# Reading a nanobody interface: substitutions against asparagine synthase

The target is asparagine synthase from Bifidobacterium, and the sequence used here may represent a single domain of it.

Target sequence: MQTDDTMANTSLKDQISLYPKEGGAIVFVNDTGEYLQINEIGRIILDGLMHGKTVEDCTNEIAEEYRADRQIIVRDTERFLADMGKHVRL

The binding site is largely helical, with contributions from strand and loop residues, and it mixes hydrophobic side chains with charged ones. The binder is a nanobody (VHH) of 121 residues.

Starting design: EVQLVESGGGLVQPGGSLRLSCAASGFTDTFPLMAWYRQAPGKGRELVAGIFIGGRAFYADSVKGRFTISRDNAKNTLYLQMNSLRPEDTAVYYCAADDRYTRIIGDFDHWGQGTLVTVSS

Predicted starting complex, target first:
């Protein structure tokens, strides 16, 4: 039986665990054992992506909730995800 | 060259109050995120409270209901009202400001030199 289960783990939710804490969350990177600390906006982004939201969904929600400039929040989210990409596959 | 300067620290009895201020200079825009951190002797630096440019604030569980963070965006000034102070609140308090709405924490762009708060009977 040929299956596509031979793929490496590619899902974000399989690569990390999120632990909520005051002001944000702690990210545990399963493969490396690293702990990263992120703020609440970072938590919203990663949690959203882990549950099937798009980056656009996340940034729209954040812009409304935090009254943030939409172009700035998009840019900062892209940079945040690039930094996370040093630790996980996105 | 941004500088953050804290003031308002001092010696206070348990149950007392202090108000910390942090003045930013060398930066004419408004920071998306400002925060207070504290570090007790022999311990790591920990978040106390943060506030986004839009006014939404968040707090460490240990200070909720006792501390209030606020900011004056026109003056680029951050405040921390500390009420019902306890000996475990003794620490150097640091102001931090970030040019970004989010990043991996520990990478705030700008930090103050700190102001000492001592709570003792």
């Amino acid at each position: 039986m040929q299956t596509d289960d031979t793929m490496a783990n590619t899902s974000l939710k399989d690569q990390i665990s999120l632990y909520p804490k005051e002001g944000g969350a702690i990210v545990f990177v399963n493969d490396t054992g690293e702990y990263l600390q992120i703020n609440e906006i970072g938590r919203i982004i990663l949690d959203g992506l882990m549950h099937g939201k798009t980056v656009e969904d996340c940034t729209n929600e954040i812009a409304e909730e935090y009254r943030a400039d939409r172009q700035i929040i998009v840019r900062d989210t892209e940079r945040f995800l690039a930094d996370m990409g040093k630790h996980v596959r996105l | 060259e941004v500088q953050l300067v804290e003031s308002g620290g001092g010696l206070v009895q348990p149950g007392g109050s202090l108000r910390l201020s942090c003045a930013a200079s060398g930066f004419t825009d408004t920071f998306p995120l400002m925060a207070w951190y504290r570090q007790a002797p022999g311990k790591g630096r920990e978040l106390v409270a943060g506030i986004f440019i839009g006014g939404r604030a968040f707090y460490a569980d240990s200070v909720k209901g006792r501390f209030t963070i606020s900011r004056d965006n026109a003056k680029n000034t951050l405040y921390l009202q500390m009420n019902s102070l306890r000996p475990e609140d003794t620490a150097v308090y640091y102001c931090a400001a970030d040019d970004r709405y989010t990043r991996i924490i520990g990478d705030f762009d700008h930090w103050g030199q700190g102001t000492l708060v001592t709570v003792s009977s």

All structures and binding outcomes described here are computed, and none is measured in a laboratory. Numbering runs sequentially along each chain and follows no antibody scheme. Every substitution is in the binder, and each design is built on and compared with the reference, meaning the best design so far.

## p.Arg56Ser

Binder Arg56, in CDR2, rests against target Glu65 and Tyr66 and forms a salt bridge with the glutamate. How would you characterise the outcome of p.Arg56Ser?

Prediction: Impaired binding. The variant has no reliably modelled position on the target, so its contacts are unknown. A short, neutral serine probably gives up both the charge pairing and the packing. The starting design remains the reference.

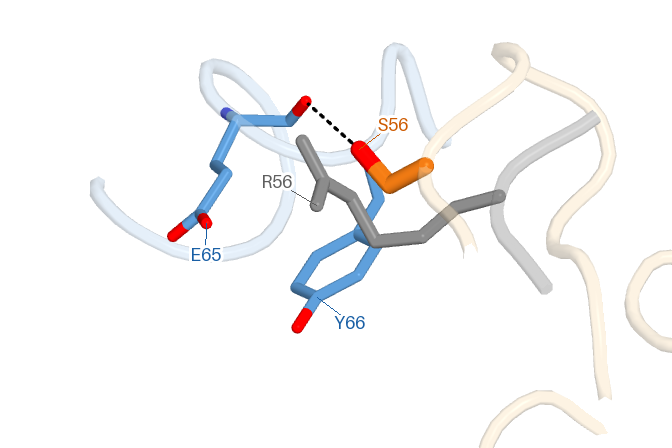
Binder p.Arg56Ser beside target Glu65 and Tyr66, with the old side chain in gray, the new one in orange and target residues in blue. Throughout, dashed lines are the polar contacts of just the one model drawn; only those that persist from model to model count as bonds in the text.

## p.Arg56His and p.Arg100Ala

Binder Arg56 pairs with target Glu65, while Arg100, in CDR3, lies against target Asp76 and Arg79 and forms a salt bridge with Asp83. Would p.Arg56His with p.Arg100Ala hurt how this binder sticks?

Prediction: Yes, it is predicted to hurt badly. No dependable bound arrangement emerges. Losing both salt bridges is a plausible cause, though the two effects cannot be separated.

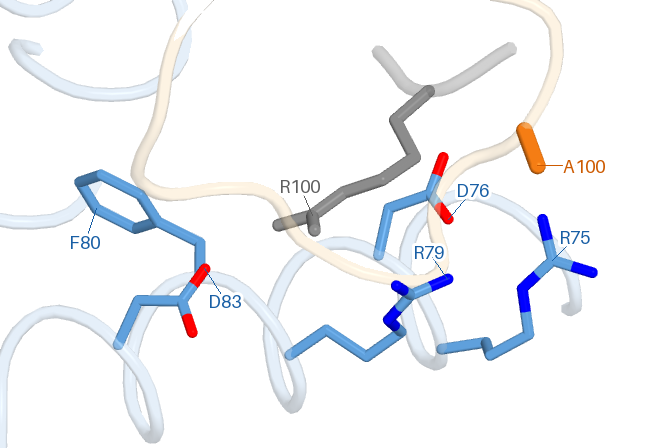
Binder p.Arg100Ala, laid onto the earlier design's pose, with target Arg75, Asp76, Arg79, Phe80 and Asp83.

## p.Tyr101His

Tyr101, in CDR3, contacts target Ile41, Ala68, Ile72 and Ile73, with backbone hydrogen bonds to Asn39 and Asp76. Could p.Tyr101His give the binder a tighter hold?

Prediction: No, a much looser hold is expected. The histidine cannot be placed with confidence, but its smaller, more polar ring may be a poor partner for this hydrophobic patch.

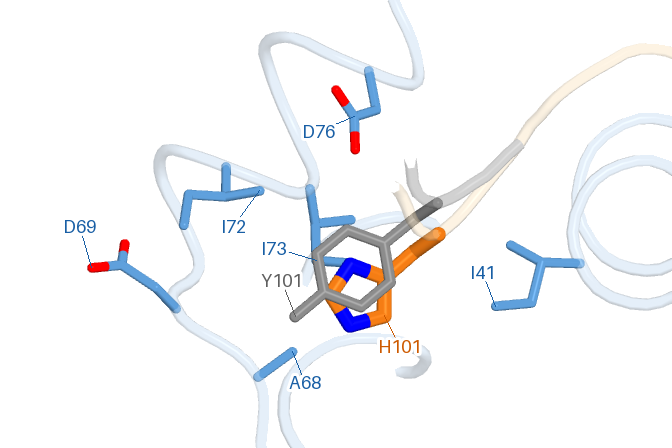
Binder p.Tyr101His with target Ile41, Ala68, Ile72, Ile73 and Asp76.

## p.Tyr101Ile and p.Gly106Asp

Binder Tyr101 covers that same patch, whereas Gly106, further along CDR3, has no lasting target contact. Assuming a variant with p.Tyr101Ile and p.Gly106Asp were built, would it beat the reference?

Prediction: Most likely yes, and by a wide margin. Ile101 keeps the backbone hydrogen bonds and sits against target Ile41, Ile73 and Asp76, while Asp106 grazes target Gln37 and Asn39. A branched aliphatic side chain may fit well among the target's isoleucines, although neither substitution is tested alone. Both are carried into the new reference.

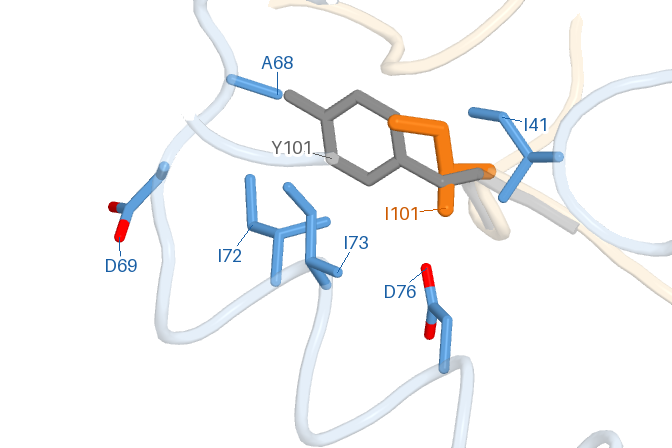
Binder p.Tyr101Ile with target Ile41, Ala68, Ile72, Ile73 and Asp76.

## p.Arg56Ser alongside Ile101 and Asp106

In this reference, binder Arg56 still meets target Glu65 and Tyr66. What is the binding outcome of p.Arg56Ser now?

Prediction: Severely impaired binding, with no trustworthy model of the complex. The changes in CDR3 apparently do not make the CDR2 salt bridge and packing dispensable.

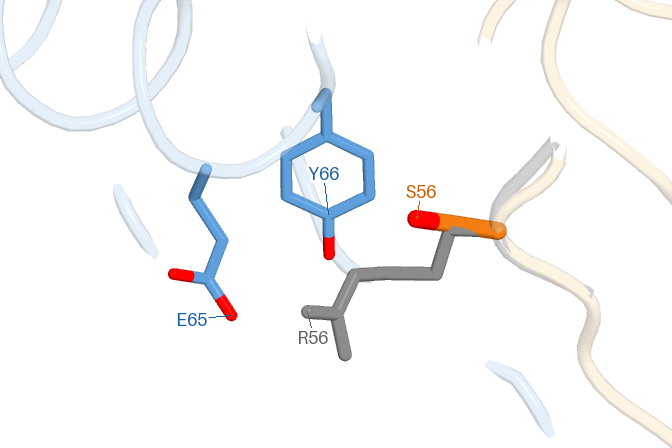
Binder p.Arg56Ser, laid onto the earlier design's pose, with target Glu65 and Tyr66.

## p.Thr102Val and p.Asp106Ser

Thr102, in CDR3, hydrogen bonds to target Asn39 and the backbone of Gly42, and touches Ile41 and Phe80. Binder Asp106 only brushes target Gln37 and Asn39. Would p.Thr102Val with p.Asp106Ser hurt binding?

Prediction: Yes, it is expected to hurt. Val102 nestles among target Ile41, Ile45, Asp76 and Phe80 but makes no hydrogen bonds. Ser106 has no stable contact, and binder Asp99 loses its backbone hydrogen bond to target Arg75. Valine resembles threonine in shape but lacks the hydroxyl, which may explain the decline, although the serine could contribute.

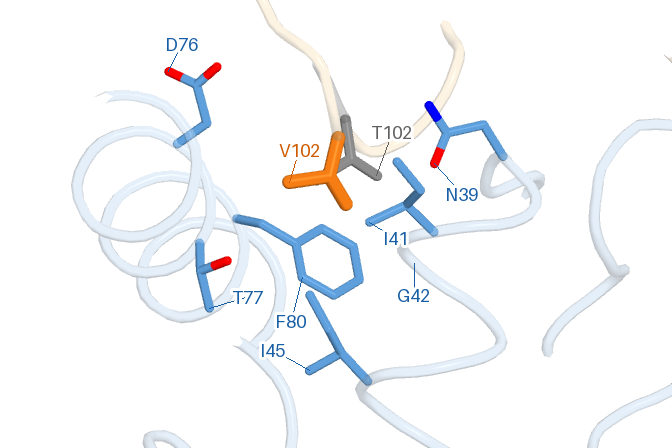
Binder p.Thr102Val with target Asn39, Ile41, Gly42, Ile45, Asp76 and Phe80.

## p.Phe52Ile and p.Ile104Leu

Phe52, in CDR2, leans on target Asn39, Ile41 and Tyr66. Ile104, in CDR3, meets target Leu36, Phe80, Asp83 and Met84. Could p.Phe52Ile with p.Ile104Leu tighten the hold?

Prediction: No, the computed hold is far looser, and the new contacts are uncertain. Both positions stay hydrophobic, which suggests that shape matters at one or both: an aromatic face at 52, or the branching at 104.

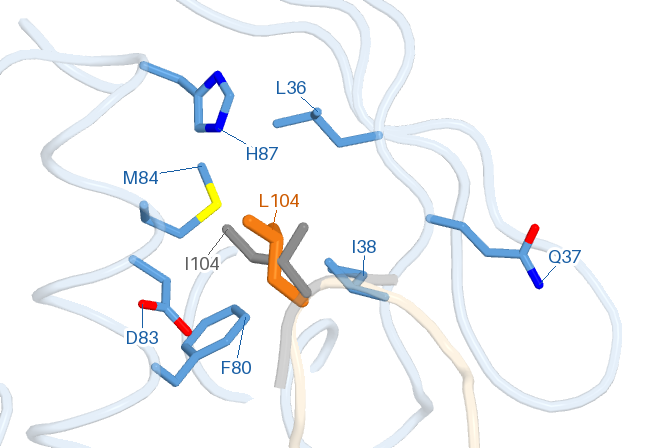
Binder p.Ile104Leu with target Leu36, Phe80, Asp83, Met84 and His87.

## p.Arg56Lys

Binder Arg56 offers its guanidinium group to target Glu65 and also lies against Tyr66. If the p.Arg56Lys variant were built, would it outperform the reference?

Prediction: Most likely, yes. Lysine retains the salt bridge and both packing partners, consistent with a need for a long, positive side chain that serine cannot meet. The contacts do not explain its advantage over arginine. Lys56 joins the reference.

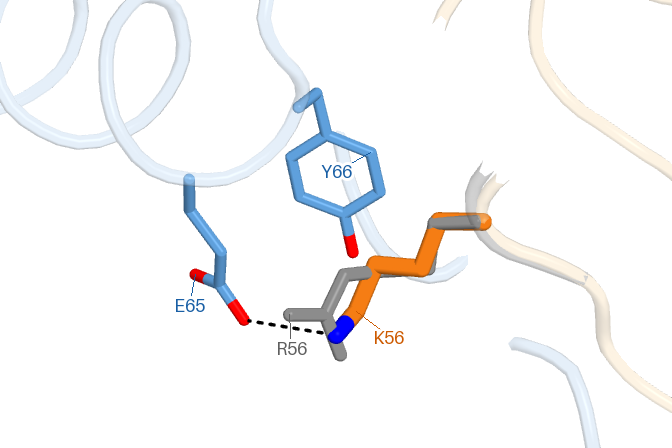
Binder p.Arg56Lys with target Glu65 and Tyr66.

## p.Lys56Trp

Binder Lys56 now pairs with target Glu65 and touches Tyr66. How would you describe the outcome of p.Lys56Trp?

Prediction: Greatly impaired binding. The variant settles into no convincing position. Tryptophan offers plenty of surface but no charge for the glutamate, and its rigid bulk may also be hard to accommodate.

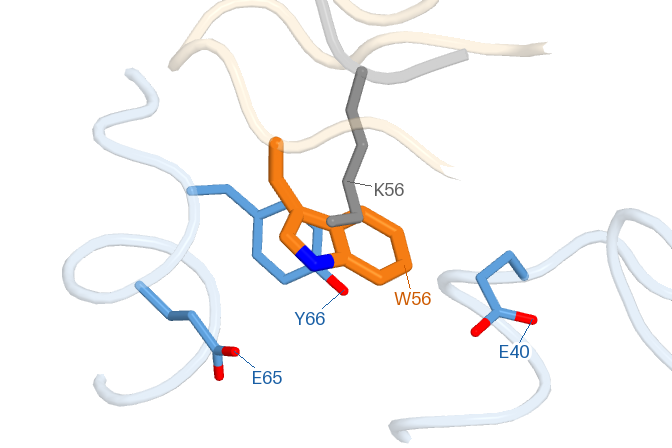
Binder p.Lys56Trp with target Glu40, Glu65 and Tyr66.

## p.Gly54Lys and p.Phe58Asn

In CDR2, Gly54 makes a backbone hydrogen bond to target Arg67, and Phe58 rests on target Gly23. Would p.Gly54Lys with p.Phe58Asn hurt how the binder sticks?

Prediction: Yes, a large loss is predicted, and the bound geometry is unresolved. Lysine might crowd the loop or repel target Arg67, while asparagine removes an aromatic surface. Either could be responsible.

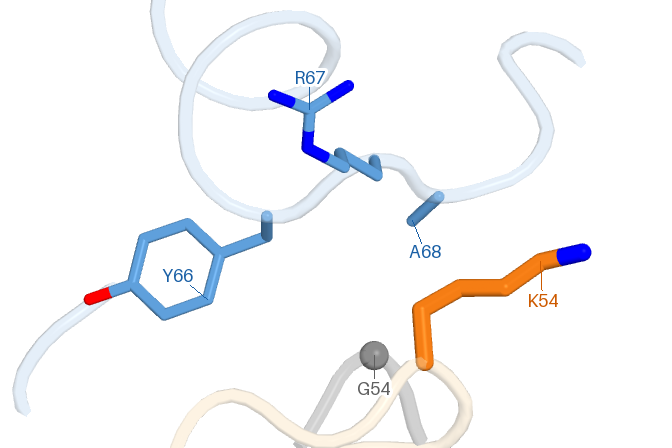
Binder p.Gly54Lys with target Tyr66, Arg67 and Ala68.

## p.Arg100Lys

Binder Arg100 bridges to target Asp83 and lies along Asp76 and the like-charged Arg79. Could p.Arg100Lys give a firmer hold?

Prediction: No, a much weaker hold is expected. There is no reliable structure to inspect, but charge alone seems insufficient here. Arginine's longer reach and broad hydrogen-bonding tip may be needed to engage target Asp83.

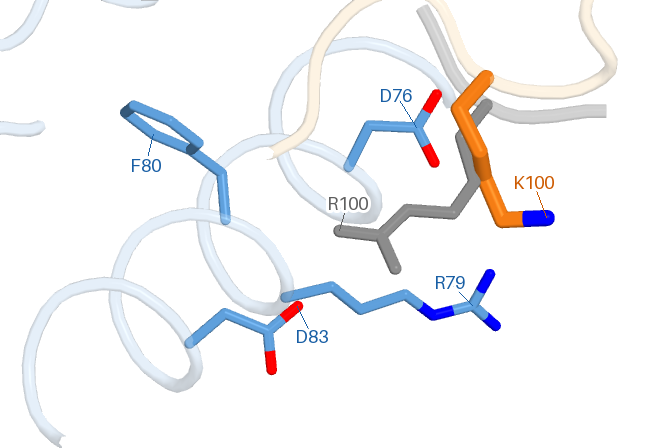
Binder p.Arg100Lys with target Asp76, Arg79, Phe80 and Asp83.

## p.Phe52Leu and p.Thr102Gly

Binder Phe52 and Thr102 both contact target Asn39 and Ile41, and the threonine also bonds to the backbone of target Gly42. Would a variant carrying p.Phe52Leu and p.Thr102Gly beat the reference?

Prediction: Probably not; it would fall far short. Its placement is too uncertain to assign contacts. Removing an aromatic ring and a hydroxyl-bearing side chain plausibly weakens the same region from two directions, in unknown proportions.

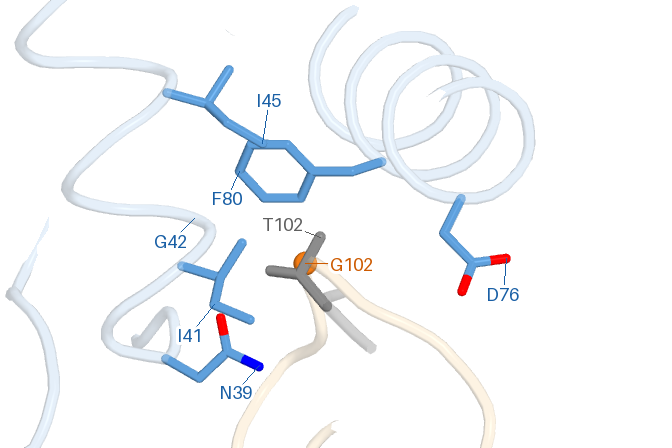
Binder p.Thr102Gly with target Asn39, Ile41, Gly42 and Phe80.

## p.Lys56Met and p.Ile105Lys

Binder Lys56 holds the salt bridge to target Glu65, while Ile105, in CDR3, makes only glancing contact with target Gln37. What outcome follows from p.Lys56Met with p.Ile105Lys?

Prediction: Strongly impaired binding, without a well-defined complex. Methionine approximates lysine's length but is neutral, so the result fits a need for charge at 56. The new lysine at 105 may carry its own cost.

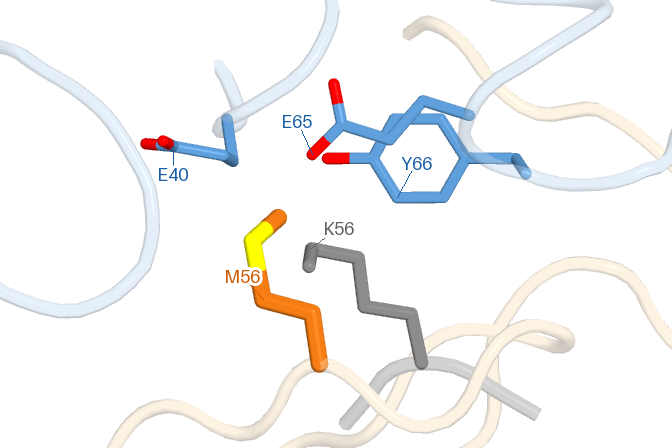
Binder p.Lys56Met with target Glu40, Glu65 and Tyr66.

## p.Gly54Tyr and p.Tyr59Arg

Binder Gly54 has its backbone hydrogen bond to target Arg67, and Tyr59, also in CDR2, just reaches target Glu22. Would p.Gly54Tyr with p.Tyr59Arg harm binding?

Prediction: Yes, the predicted harm is large. Tyr54 touches target Ala68 but lacks the bond to Arg67, and Arg59 merely skims target Glu22. Binder Asp99 also loses its backbone bond to target Arg75. Glycine may permit a close backbone approach that larger residues prevent, though neither design that changes position 54 isolates it.

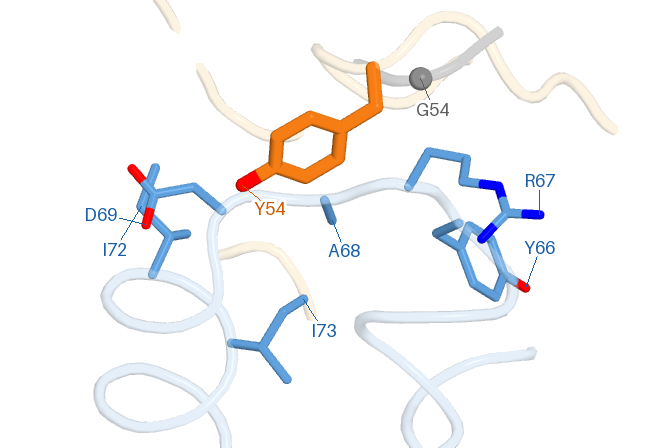
Binder p.Gly54Tyr with target Tyr66, Arg67, Ala68 and Asp69.

## p.Asp99Arg and p.Ile105Gly

In CDR3, Asp99 makes a backbone hydrogen bond to target Arg75, and Ile105 scarcely meets target Gln37. Could p.Asp99Arg with p.Ile105Gly give a tighter hold?

Prediction: Yes, the modelled hold is tighter. Arg99 keeps the bond to target Arg75. Gly105 forms a backbone-to-backbone hydrogen bond with target Gln37, as binder Asp106 gives one up. Binder Ile104 gains packing against target Leu36, and the charge of binder Arg100 no longer sits close to target Arg79.

Glycine's flexibility may let the loop settle against the target strand, but the credit cannot be divided between the substitutions. Both enter the reference.

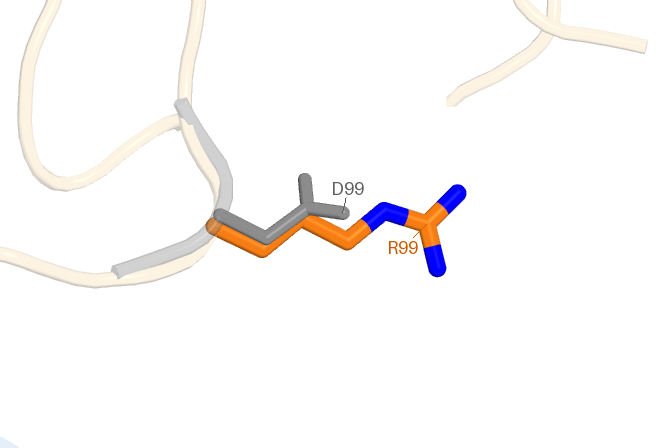
Binder p.Asp99Arg, with no target residue near enough to be drawn.

## p.Thr102Gly

Binder Thr102 still bonds to target Asn39 and Gly42 while touching Ile41 and Phe80. Assuming p.Thr102Gly were built alone, would it beat the reference?

Prediction: Probably not; it would trail by a long way. No credible binding geometry results. Glycine removes both the hydroxyl and the packing surface, and together with the milder loss in the valine design, this suggests that both are useful.

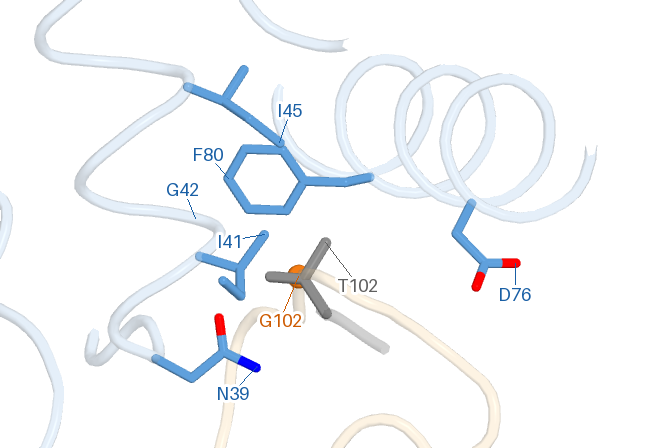
Binder p.Thr102Gly with target Asn39, Ile41, Gly42 and Phe80.

## p.Arg100Lys alongside Arg99 and Gly105

Binder Arg100 continues to touch target Asp76 and Arg79 and to pair with Asp83. How would you characterise p.Arg100Lys in this setting?

Prediction: Severely impaired binding. Lys100 keeps the packing but loses the salt bridge, supporting the inference that arginine's reach matters. Binder Phe52 also parts from target Asn39, and binder Ile104 from target Leu36. A new backbone hydrogen bond between binder Arg103 and target Asn39 appears not to compensate.

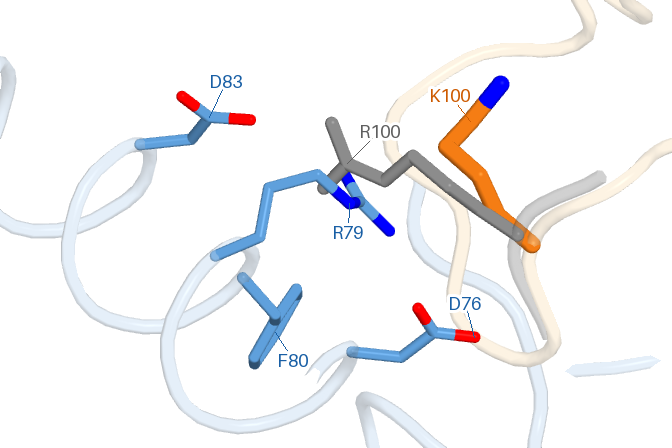
Binder p.Arg100Lys with target Asp76, Arg79, Phe80 and Asp83.

## What this target asks of a binder

The best design overall carries p.Arg56Lys, p.Asp99Arg, p.Tyr101Ile, p.Ile105Gly and p.Gly106Asp. It is predicted to bind far better than the starting design, and its interface is modelled with confidence.

Final design: EVQLVESGGGLVQPGGSLRLSCAASGFTDTFPLMAWYRQAPGKGRELVAGIFIGGKAFYADSVKGRFTISRDNAKNTLYLQMNSLRPEDTAVYYCAADRRITRIGDDFDHWGQGTLVTVSS

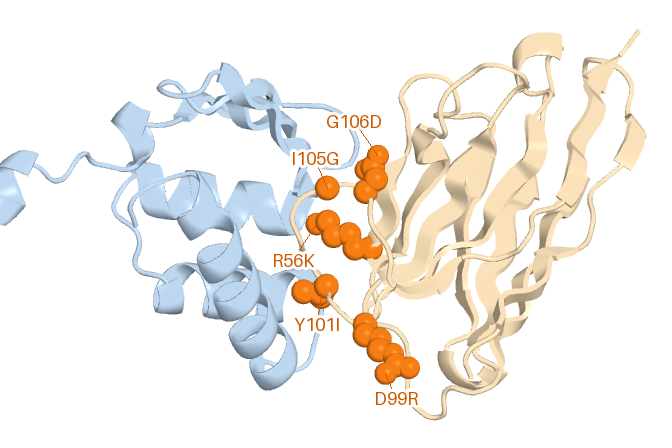
The whole final complex, with the target in pale blue, the binder in pale orange and side chains that differ from the start as orange spheres.

The predictions favor positive side chains facing target Glu65 and Asp83, each with its own requirement. At binder position 56, lysine does best and arginine comes next, while every design with serine, histidine, tryptophan or methionine falls behind. At position 100 they favor arginine, and even lysine is costly.

Around target Ile41, they favor threonine at binder position 102, which combines packing with hydrogen bonds, and a hydrophobic residue at 101. Isoleucine there, introduced together with Asp106, outranks tyrosine, whereas histidine does poorly.

On the less direct evidence of paired substitutions, the predictions also favor keeping the binder's aromatic Phe52 and Phe58, its branched Ile104 and its small Gly54. Glycine at 105, accompanied by Arg99, appears to suit backbone pairing with target Gln37.

The changes to avoid are those that remove either salt bridge, strip the hydroxyl from position 102 or, more tentatively, add bulk at 54. Chemical similarity is an unreliable guide here, since the same arginine-to-lysine exchange is predicted to help at one position and to hurt badly at another.